# Nanobody mutations against an Archaeoglobi ferredoxin domain protein

The target is a (2Fe-2S) ferredoxin domain-containing protein from Archaeoglobi.

Target sequence: MRIGIKYCGGCNESYKREMIEEILKRELKNCQFFYSNNADLIVCISGCKKGCAAEKVSGNFVHFDEWVGEDKVLTKIKAKLSELLRS

Starting nanobody, numbered sequentially along the chain: QVQLQESGGGLVQAGGSLRLSCAASGRTFDMPLMGWYRQAPGKERELVATILVDIVEQYADSVRGRFTIARDNAKNTVYLQMNSLNPEDTAVYYCNAADIRLYHFRRYNYWGQGTQVTVSS

Modelled complex:
Amino acid sequence: MRIGIKYCGGCNESYKREMIEEILKRELKNCQFFYSNNADLIVCISGCKKGCAAEKVSGNFVHFDEWVGEDKVLTKIKAKLSELLRS
Amino acid sequence: QVQLQESGGGLVQAGGSLRLSCAASGRTFDMPLMGWYRQAPGKERELVATILVDIVEQYADSVRGRFTIARDNAKNTVYLQMNSLNPEDTAVYYCNAADIRLYHFRRYNYWGQGTQVTVSS
């Protein structure tokens, strides 16, 4: 499965966005990670509430714009992945 | 290409347990979705359990709480632990592996040949 990681540089970072990427790479097995929009799932990681990383994203995506804790990061990813299986 | 070989089926009394194994060979690191389906005589093949990227598990309502899917990436093997078996669980059990993009086209999925599970009362 191809996971796209998308950052934006449009604002001052209010949290370390790389923490979300590190969690995903640790917890998601049998996946390949890319820094592109050509993926099966795109994880948009904005540094602040402007949400610029989610702009012009088409297809299956999840968006993070604040640090919500590891458990909520995983819960949000699980919910989206479960949605892909149903569609 | 991916080849799947099931094992661990057999005859068991109601209330008993079995563990099914599915050994995968070939290009298995590209198969994020693996699972188990079953088909009883005269019925359509139905989903039993799936595991996606080792984090998302799905179960049929009829097996939830009794069956557990697990994946051992080092052995390229997926397991189905079946507890509290009843006669309604009697079926041929099939291992499945899929790319998520090909999941909806069915004919691009990889299937094992099946293993018989028979639960007597």

All structures and binding effects here are computed predictions, not measurements.

Mutant 1. Should V53->Q, I55->A and I100->E be adopted, the target is predicted to be held far more weakly. In the starting design, our first baseline, CDR2 residue V53 packs against target L28 and C31, its neighbor I55 against target L28, K78 and L81, and I100 in CDR3 against target M1. The mutant has no reliable pose, plausibly because three hydrophobic side chains become polar, small or charged at once. The baseline stays.

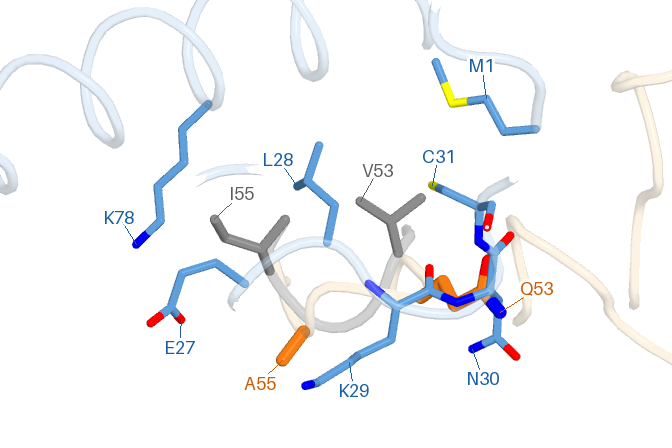
V53->Q and I55->A overlaid on the baseline pose near target L28, K29, C31 and K78, with old side chains gray, new ones orange and target residues blue. Dashes in these pictures mark polar contacts in a single prediction; the description keeps to bonds found in a majority of the models.

Mutant 2. With D30->Y and I55->F, the modelled binder holds the target less firmly. Binder D30 in CDR1 only grazes target M1 and Q32, whereas I55 lies against the helix carrying target K78 and L81. A rigid ring may fit there poorly, but no dependable pose emerges to show it. Both mutations are dropped.

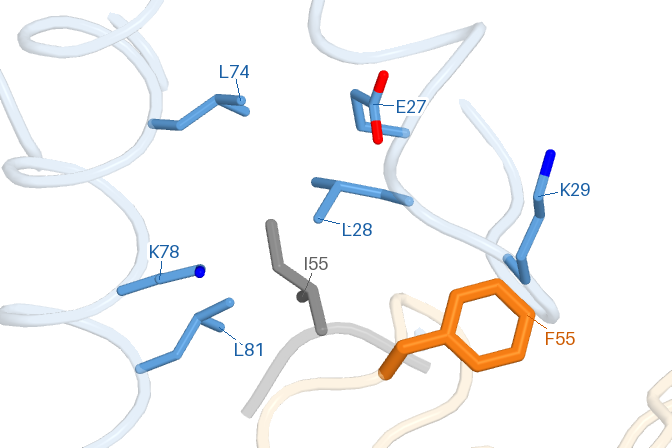
I55->F overlaid on the baseline pose near target L28, L74, K78 and L81.

Mutant 3. If I100->L and Y103->N are engineered in, the target is expected to find the binder a tighter partner. Binder L100 keeps the contact with target M1 and adds D40, while position 103 makes no stable contact before or after. The pose also shifts: binder V53 gives up target L28 and its backbone hydrogen bond with K29, and both V53 and D54 engage target N30. Neither mutation can be credited alone, and the pair becomes the baseline.

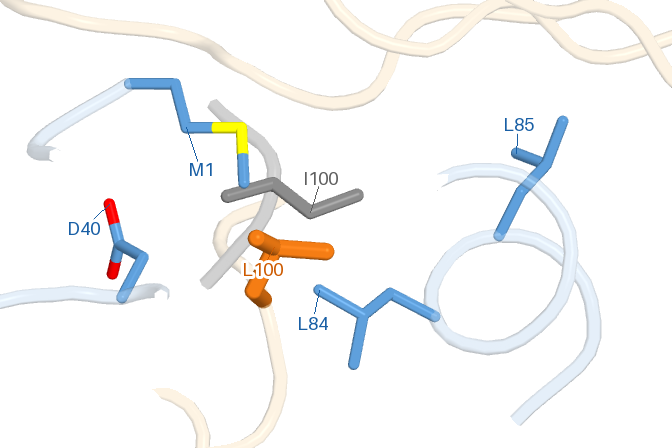
I100->L beside target M1, D40, L84 and L85.

Mutant 4. The CDR3 mutations D99->R, L102->F and H104->R are together predicted to be favorable for binding. None of the old residues holds a stable contact, and neither do the new arginines. F102, however, rests against target M1, D40 and L84 and forms a backbone hydrogen bond to D40. The pose moves again, restoring binder V53's contacts with target L28 and K29. The ring covering nonpolar surface is the likeliest explanation, though it is not tested alone. All three are carried forward.

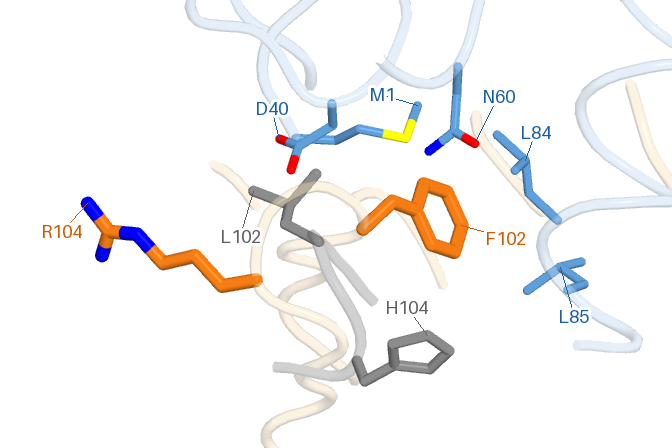
L102->F and H104->R near target M1, D40 and L84, with the old binder overlaid on the new pose.

Mutant 5. Predicted binding by the D30->Y, N103->G mutant trails the baseline by a wide margin. In the baseline, binder D30 hydrogen-bonds to the backbone of target M1, and N103 now sits against target A39 and D40, hydrogen-bonding to N38 and, through its backbone, to D40. Y30 leans on target N30 instead, G103 hardly reaches the target, and binder V53 loses its backbone bond with target K29. Losing these polar anchors probably explains the drop, and the baseline stands.

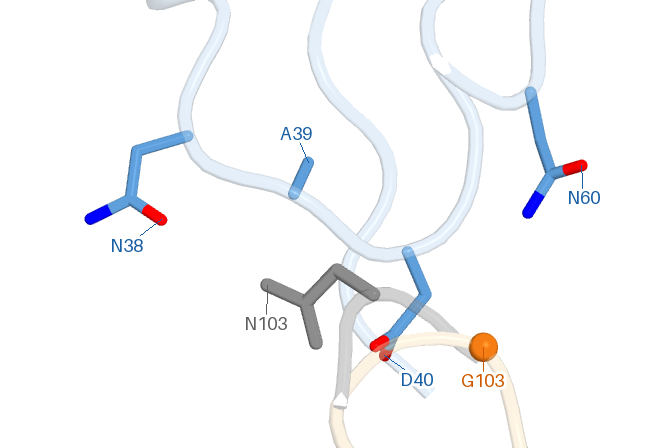
N103->G beside target N38, A39, D40 and N60.

Mutant 6. Next to the baseline, the L52->F, L100->R mutant is predicted to bind much worse. Binder F52 meets the same target residues as the leucine, L81 and L85. R100 swaps light contact with target M1 and D40 for a hydrogen bond to the backbone of S87. The backbone bond between binder V53 and target K29 disappears, suggesting that the larger side chains unseat CDR2. Neither is kept.

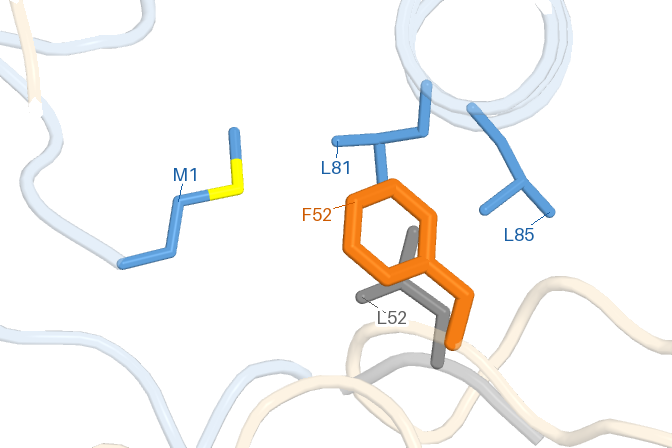
L52->F beside target M1, L81 and L85.

Mutant 7. Should M31->L and V56->L be adopted, the computed hold on the target is tighter. Binder position 31 just brushes target N30 either way, and L56 lies against target K78, L81 and S82, as the valine does. The longer leucine may fill this helix surface better, but the unchanged contacts do not explain the gain. This mutant is the new baseline.

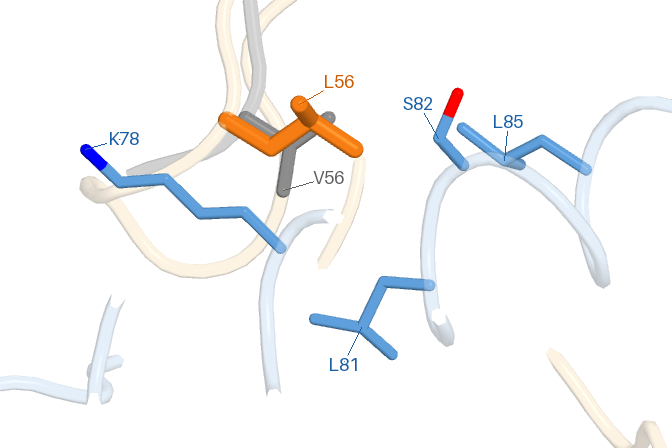
V56->L beside target K78, L81, S82 and L85.

Mutant 8. With P32->V and V53->S, the binder is predicted to hold the target less firmly. Binder V32 still touches target M1, and S53 hydrogen-bonds to the backbone of target E27 and K29 but loses C31. Binder D54 gains a salt bridge with target K29, while binder D30 and framework N73 lose their hydrogen bonds. The new polar contacts apparently do not repay what is lost, so the baseline remains.

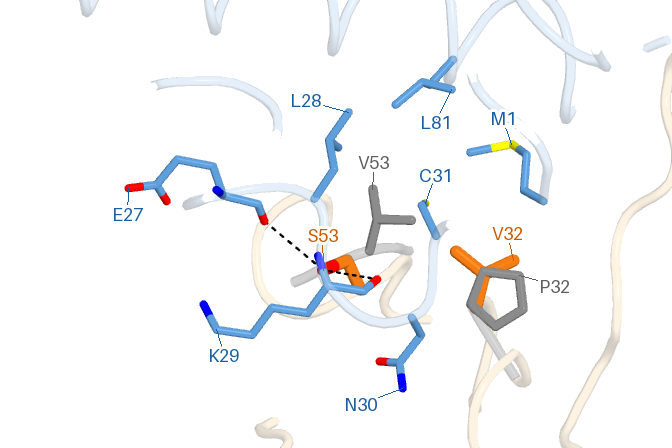
V53->S and P32->V near target M1, E27, L28, K29 and C31.

Mutant 9. Engineering in L31->F and L100->F is expected to give the target a far looser partner. Both binder leucines touch it only lightly, L31 at target N30 and L100 at target M1, D40 and L85. The mutant finds no trustworthy pose, so light contact may not mean room for a ring. The leucines stay.

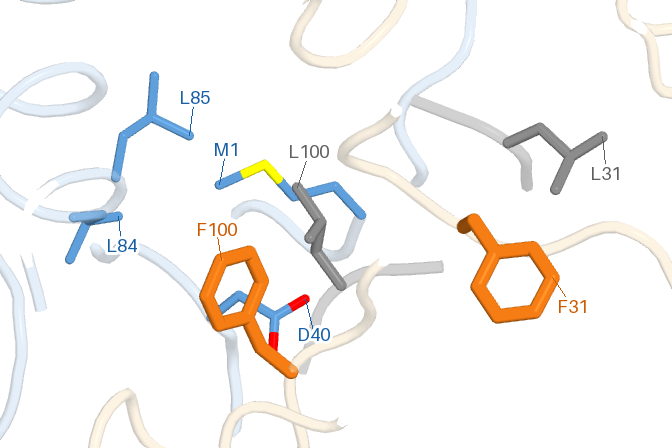
L100->F and L31->F, with target M1, D40, L84 and L85.

Mutant 10. Q58->R with F102->L is predicted to be unfavorable. Binder Q58 hydrogen-bonds to target S82, whereas R58 merely skims target L85. L102 keeps the backbone bond to target D40 and the packing with D40 and L84, but misses M1 and L85, which the ring reaches. Either loss could be responsible, and the baseline is retained.

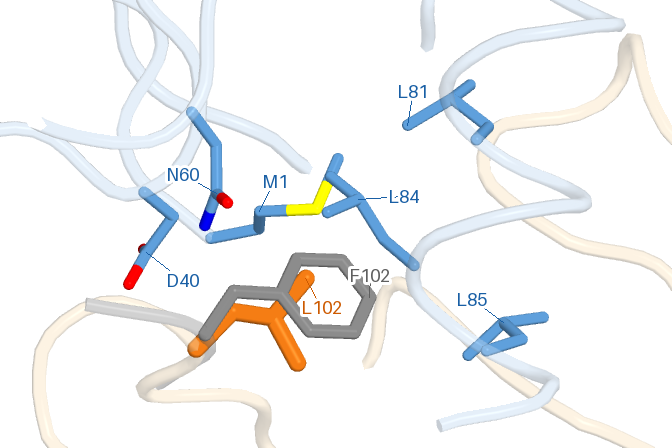
F102->L beside target M1, D40, L84 and L85.

Mutant 11. Modelled binding by the F102->V, N103->V mutant falls far behind the baseline. Binder V102 retains only target D40, losing M1, L84 and L85. V103 loses the backbone bond to target D40 and hardly touches that loop. Short, branched side chains seem unable to cover the nonpolar patch and seat CDR3, and both are discarded.

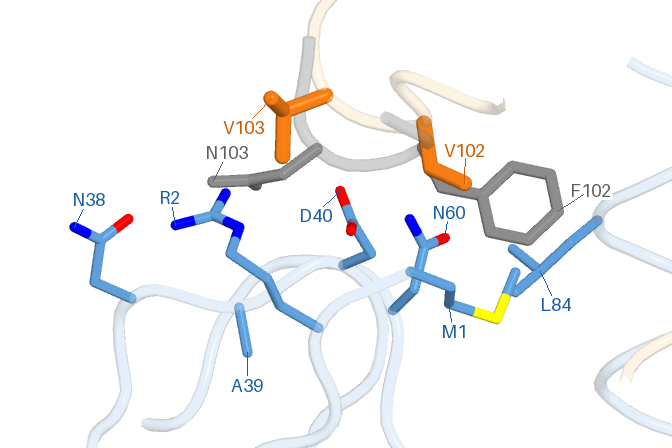
F102->V and N103->V near target M1, A39, D40 and L84.

Mutant 12. Compared with the baseline, the L31->Y, P32->L mutant is expected to bind much worse. Binder L31 is barely in contact with target N30, and P32 rests on target M1. No reliable pose results; added bulk or the loss of proline's rigidity may distort CDR1. The baseline stays.

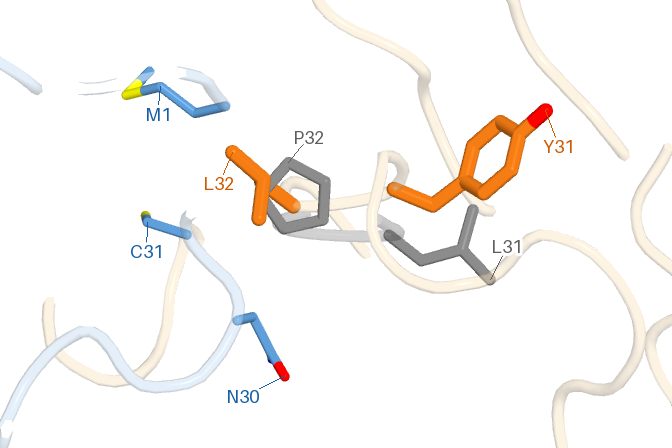
P32->L and L31->Y near target M1, N30 and C31.

Mutant 13. Should D30->E, I55->S and L100->K be adopted, the predicted hold is far weaker. Binder D30 bonds to the backbone of target M1, L100 is peripheral, and I55 nestles among target E27, L28, I77 and K78. Serine would leave that largely nonpolar site underfilled, but with three mutations and no credible pose the cause is uncertain. None is kept.

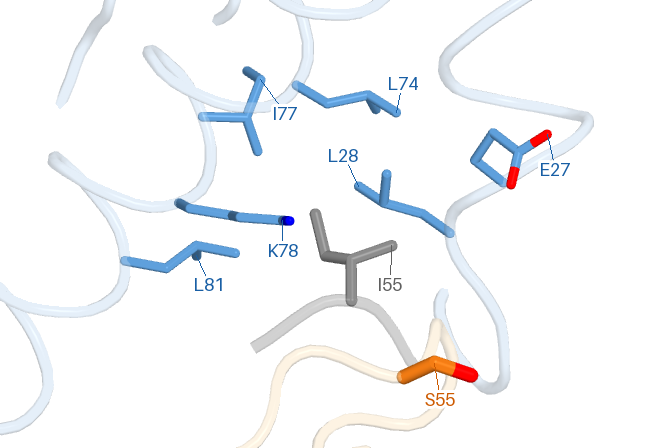
I55->S overlaid on the baseline pose near target E27, L28, I77 and K78.

Mutant 14. With L52->W and L56->E, the modelled binder holds the target much less firmly. These binder leucines cover one target helix, L52 at L81 and L85, and L56 at K78, L81 and S82. The mutant lacks a dependable pose. Tryptophan may be too large, and glutamate, despite nearby target K78, would put a charge against L81. The baseline stands.

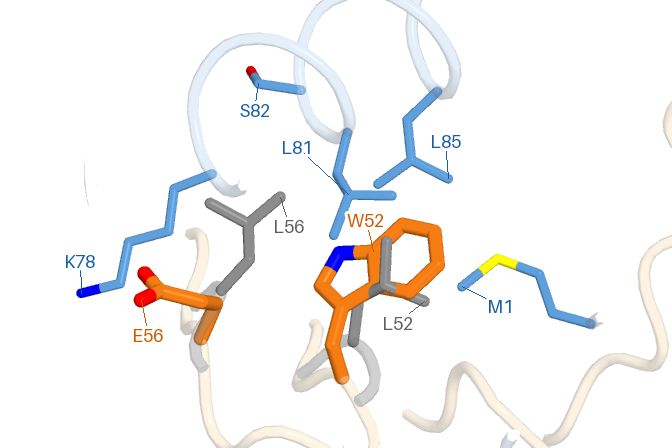
L52->W and L56->E overlaid on the baseline pose near target K78, L81, S82 and L85.

Mutant 15. If L56->H and F102->H are engineered in, the target is predicted to find the binder a far looser partner. The old side chains cover target L81 and target M1, L84 and L85, respectively, and the mutant yields no convincing pose. Histidine offers a ring but is probably too polar for one or both sites. Both are dropped.

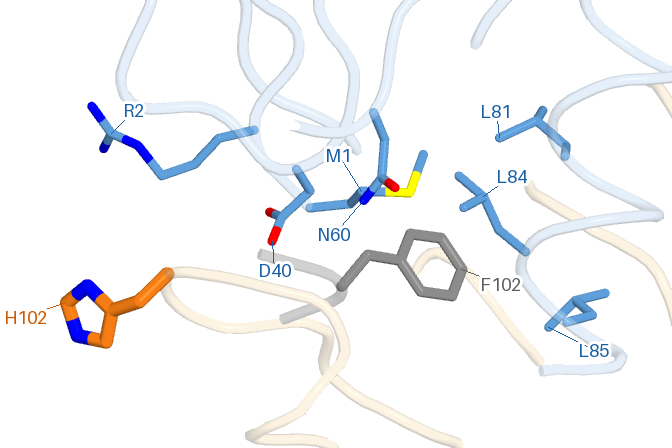
F102->H overlaid on the baseline pose near target M1, D40, L84 and L85.

Mutant 16. The computed effect of L56->T with R101->E is unfavorable. Binder T56 keeps target S82 but loses K78 and L81, although binder I55 picks up L81. Position 101 remains marginal, with its charge now matching that of nearby target D40. Reduced helix packing and charge repulsion are both plausible causes, and the baseline is unchanged.

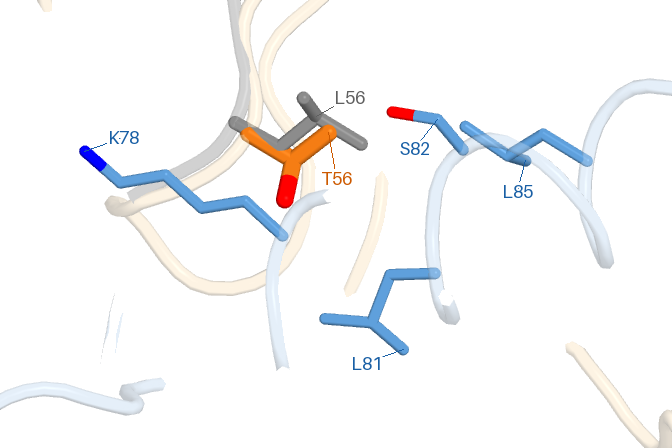
L56->T beside target K78, L81, S82 and L85.

Mutant 17. Predicted binding by the Q58->R, F102->L, N103->S mutant trails the baseline. Binder R58 loses the bond to target S82, and L102 again misses target M1 and L85. S103 keeps the backbone bond to target D40 and adds a side-chain one, but loses A39. The outcome resembles mutant 10, suggesting that serine is tolerable but no rescue. The baseline remains.

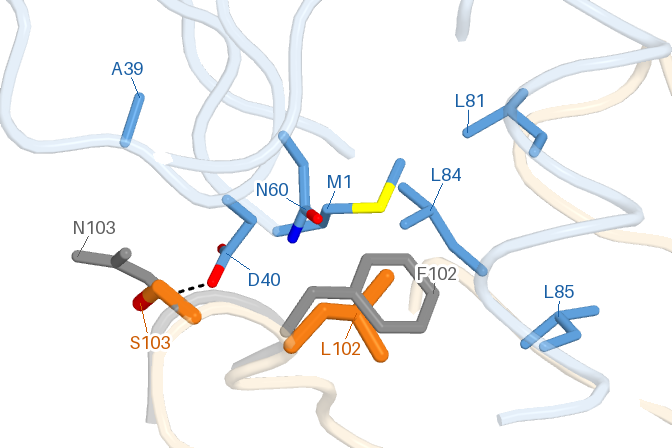
F102->L and N103->S near target M1, A39, D40 and L84.

Mutant 18. Next to the baseline, the V53->L, L56->V mutant is predicted to bind far worse. Binder L53 reaches target M1 and L81 but loses K29 and the backbone hydrogen bond there, while V56 keeps the leucine's partners. Binder F102 also loses target L85, and N103 loses target A39. The longer side chain at 53 may displace the loops, though the reversal at 56 could contribute. Neither is adopted.

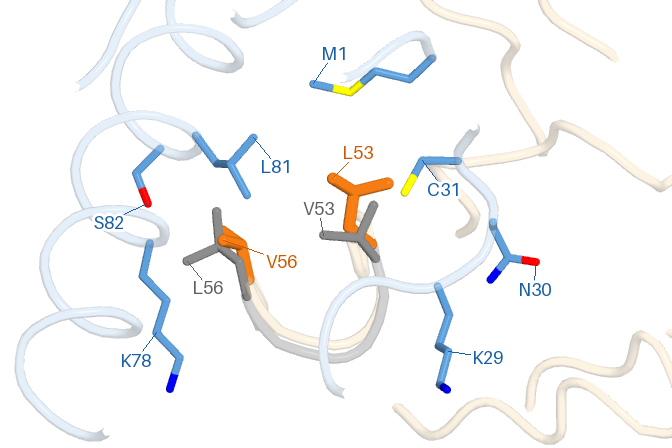
V53->L and L56->V near target M1, K29, C31, K78 and L81.

The best design is mutant 7, which has a confidently modelled interface and is predicted to bind far better than the start. It carries M31->L, V56->L, D99->R, I100->L, L102->F, Y103->N and H104->R.

Final sequence: QVQLQESGGGLVQAGGSLRLSCAASGRTFDLPLMGWYRQAPGKERELVATILVDILEQYADSVRGRFTIARDNAKNTVYLQMNSLNPEDTAVYYCNAARLRFNRFRRYNYWGQGTQVTVSS

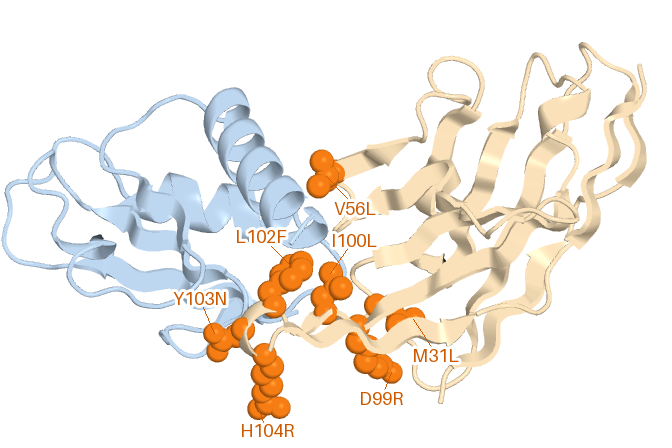
The final complex, with the target pale blue, the binder pale orange and side chains that differ from the start as orange spheres.

The predictions favor a binder that covers the target's nonpolar surface with medium-sized aliphatic side chains from CDR2: L52 on target L81 and L85, V53 on L28 and C31, I55 on L28, I77 and K78, and L56 on K78, L81 and S82. In CDR3 they favor phenylalanine at 102, spanning target M1, L84 and L85, followed by a small polar residue such as N103, with both backbones bonded to target D40. Further hydrogen bonds worth preserving join binder V53 to target K29, binder D30 to target M1, binder Q58 to target S82 and binder N73 to target N30.

The predictions disfavor aromatic bulk at binder positions 30, 31, 52, 55 and 100, polar or charged residues at 53, 55 and 56, charge at 100, smaller side chains at 102, and glycine or valine at 103. Every mutant combines several mutations, so each of these single-position preferences is an inference.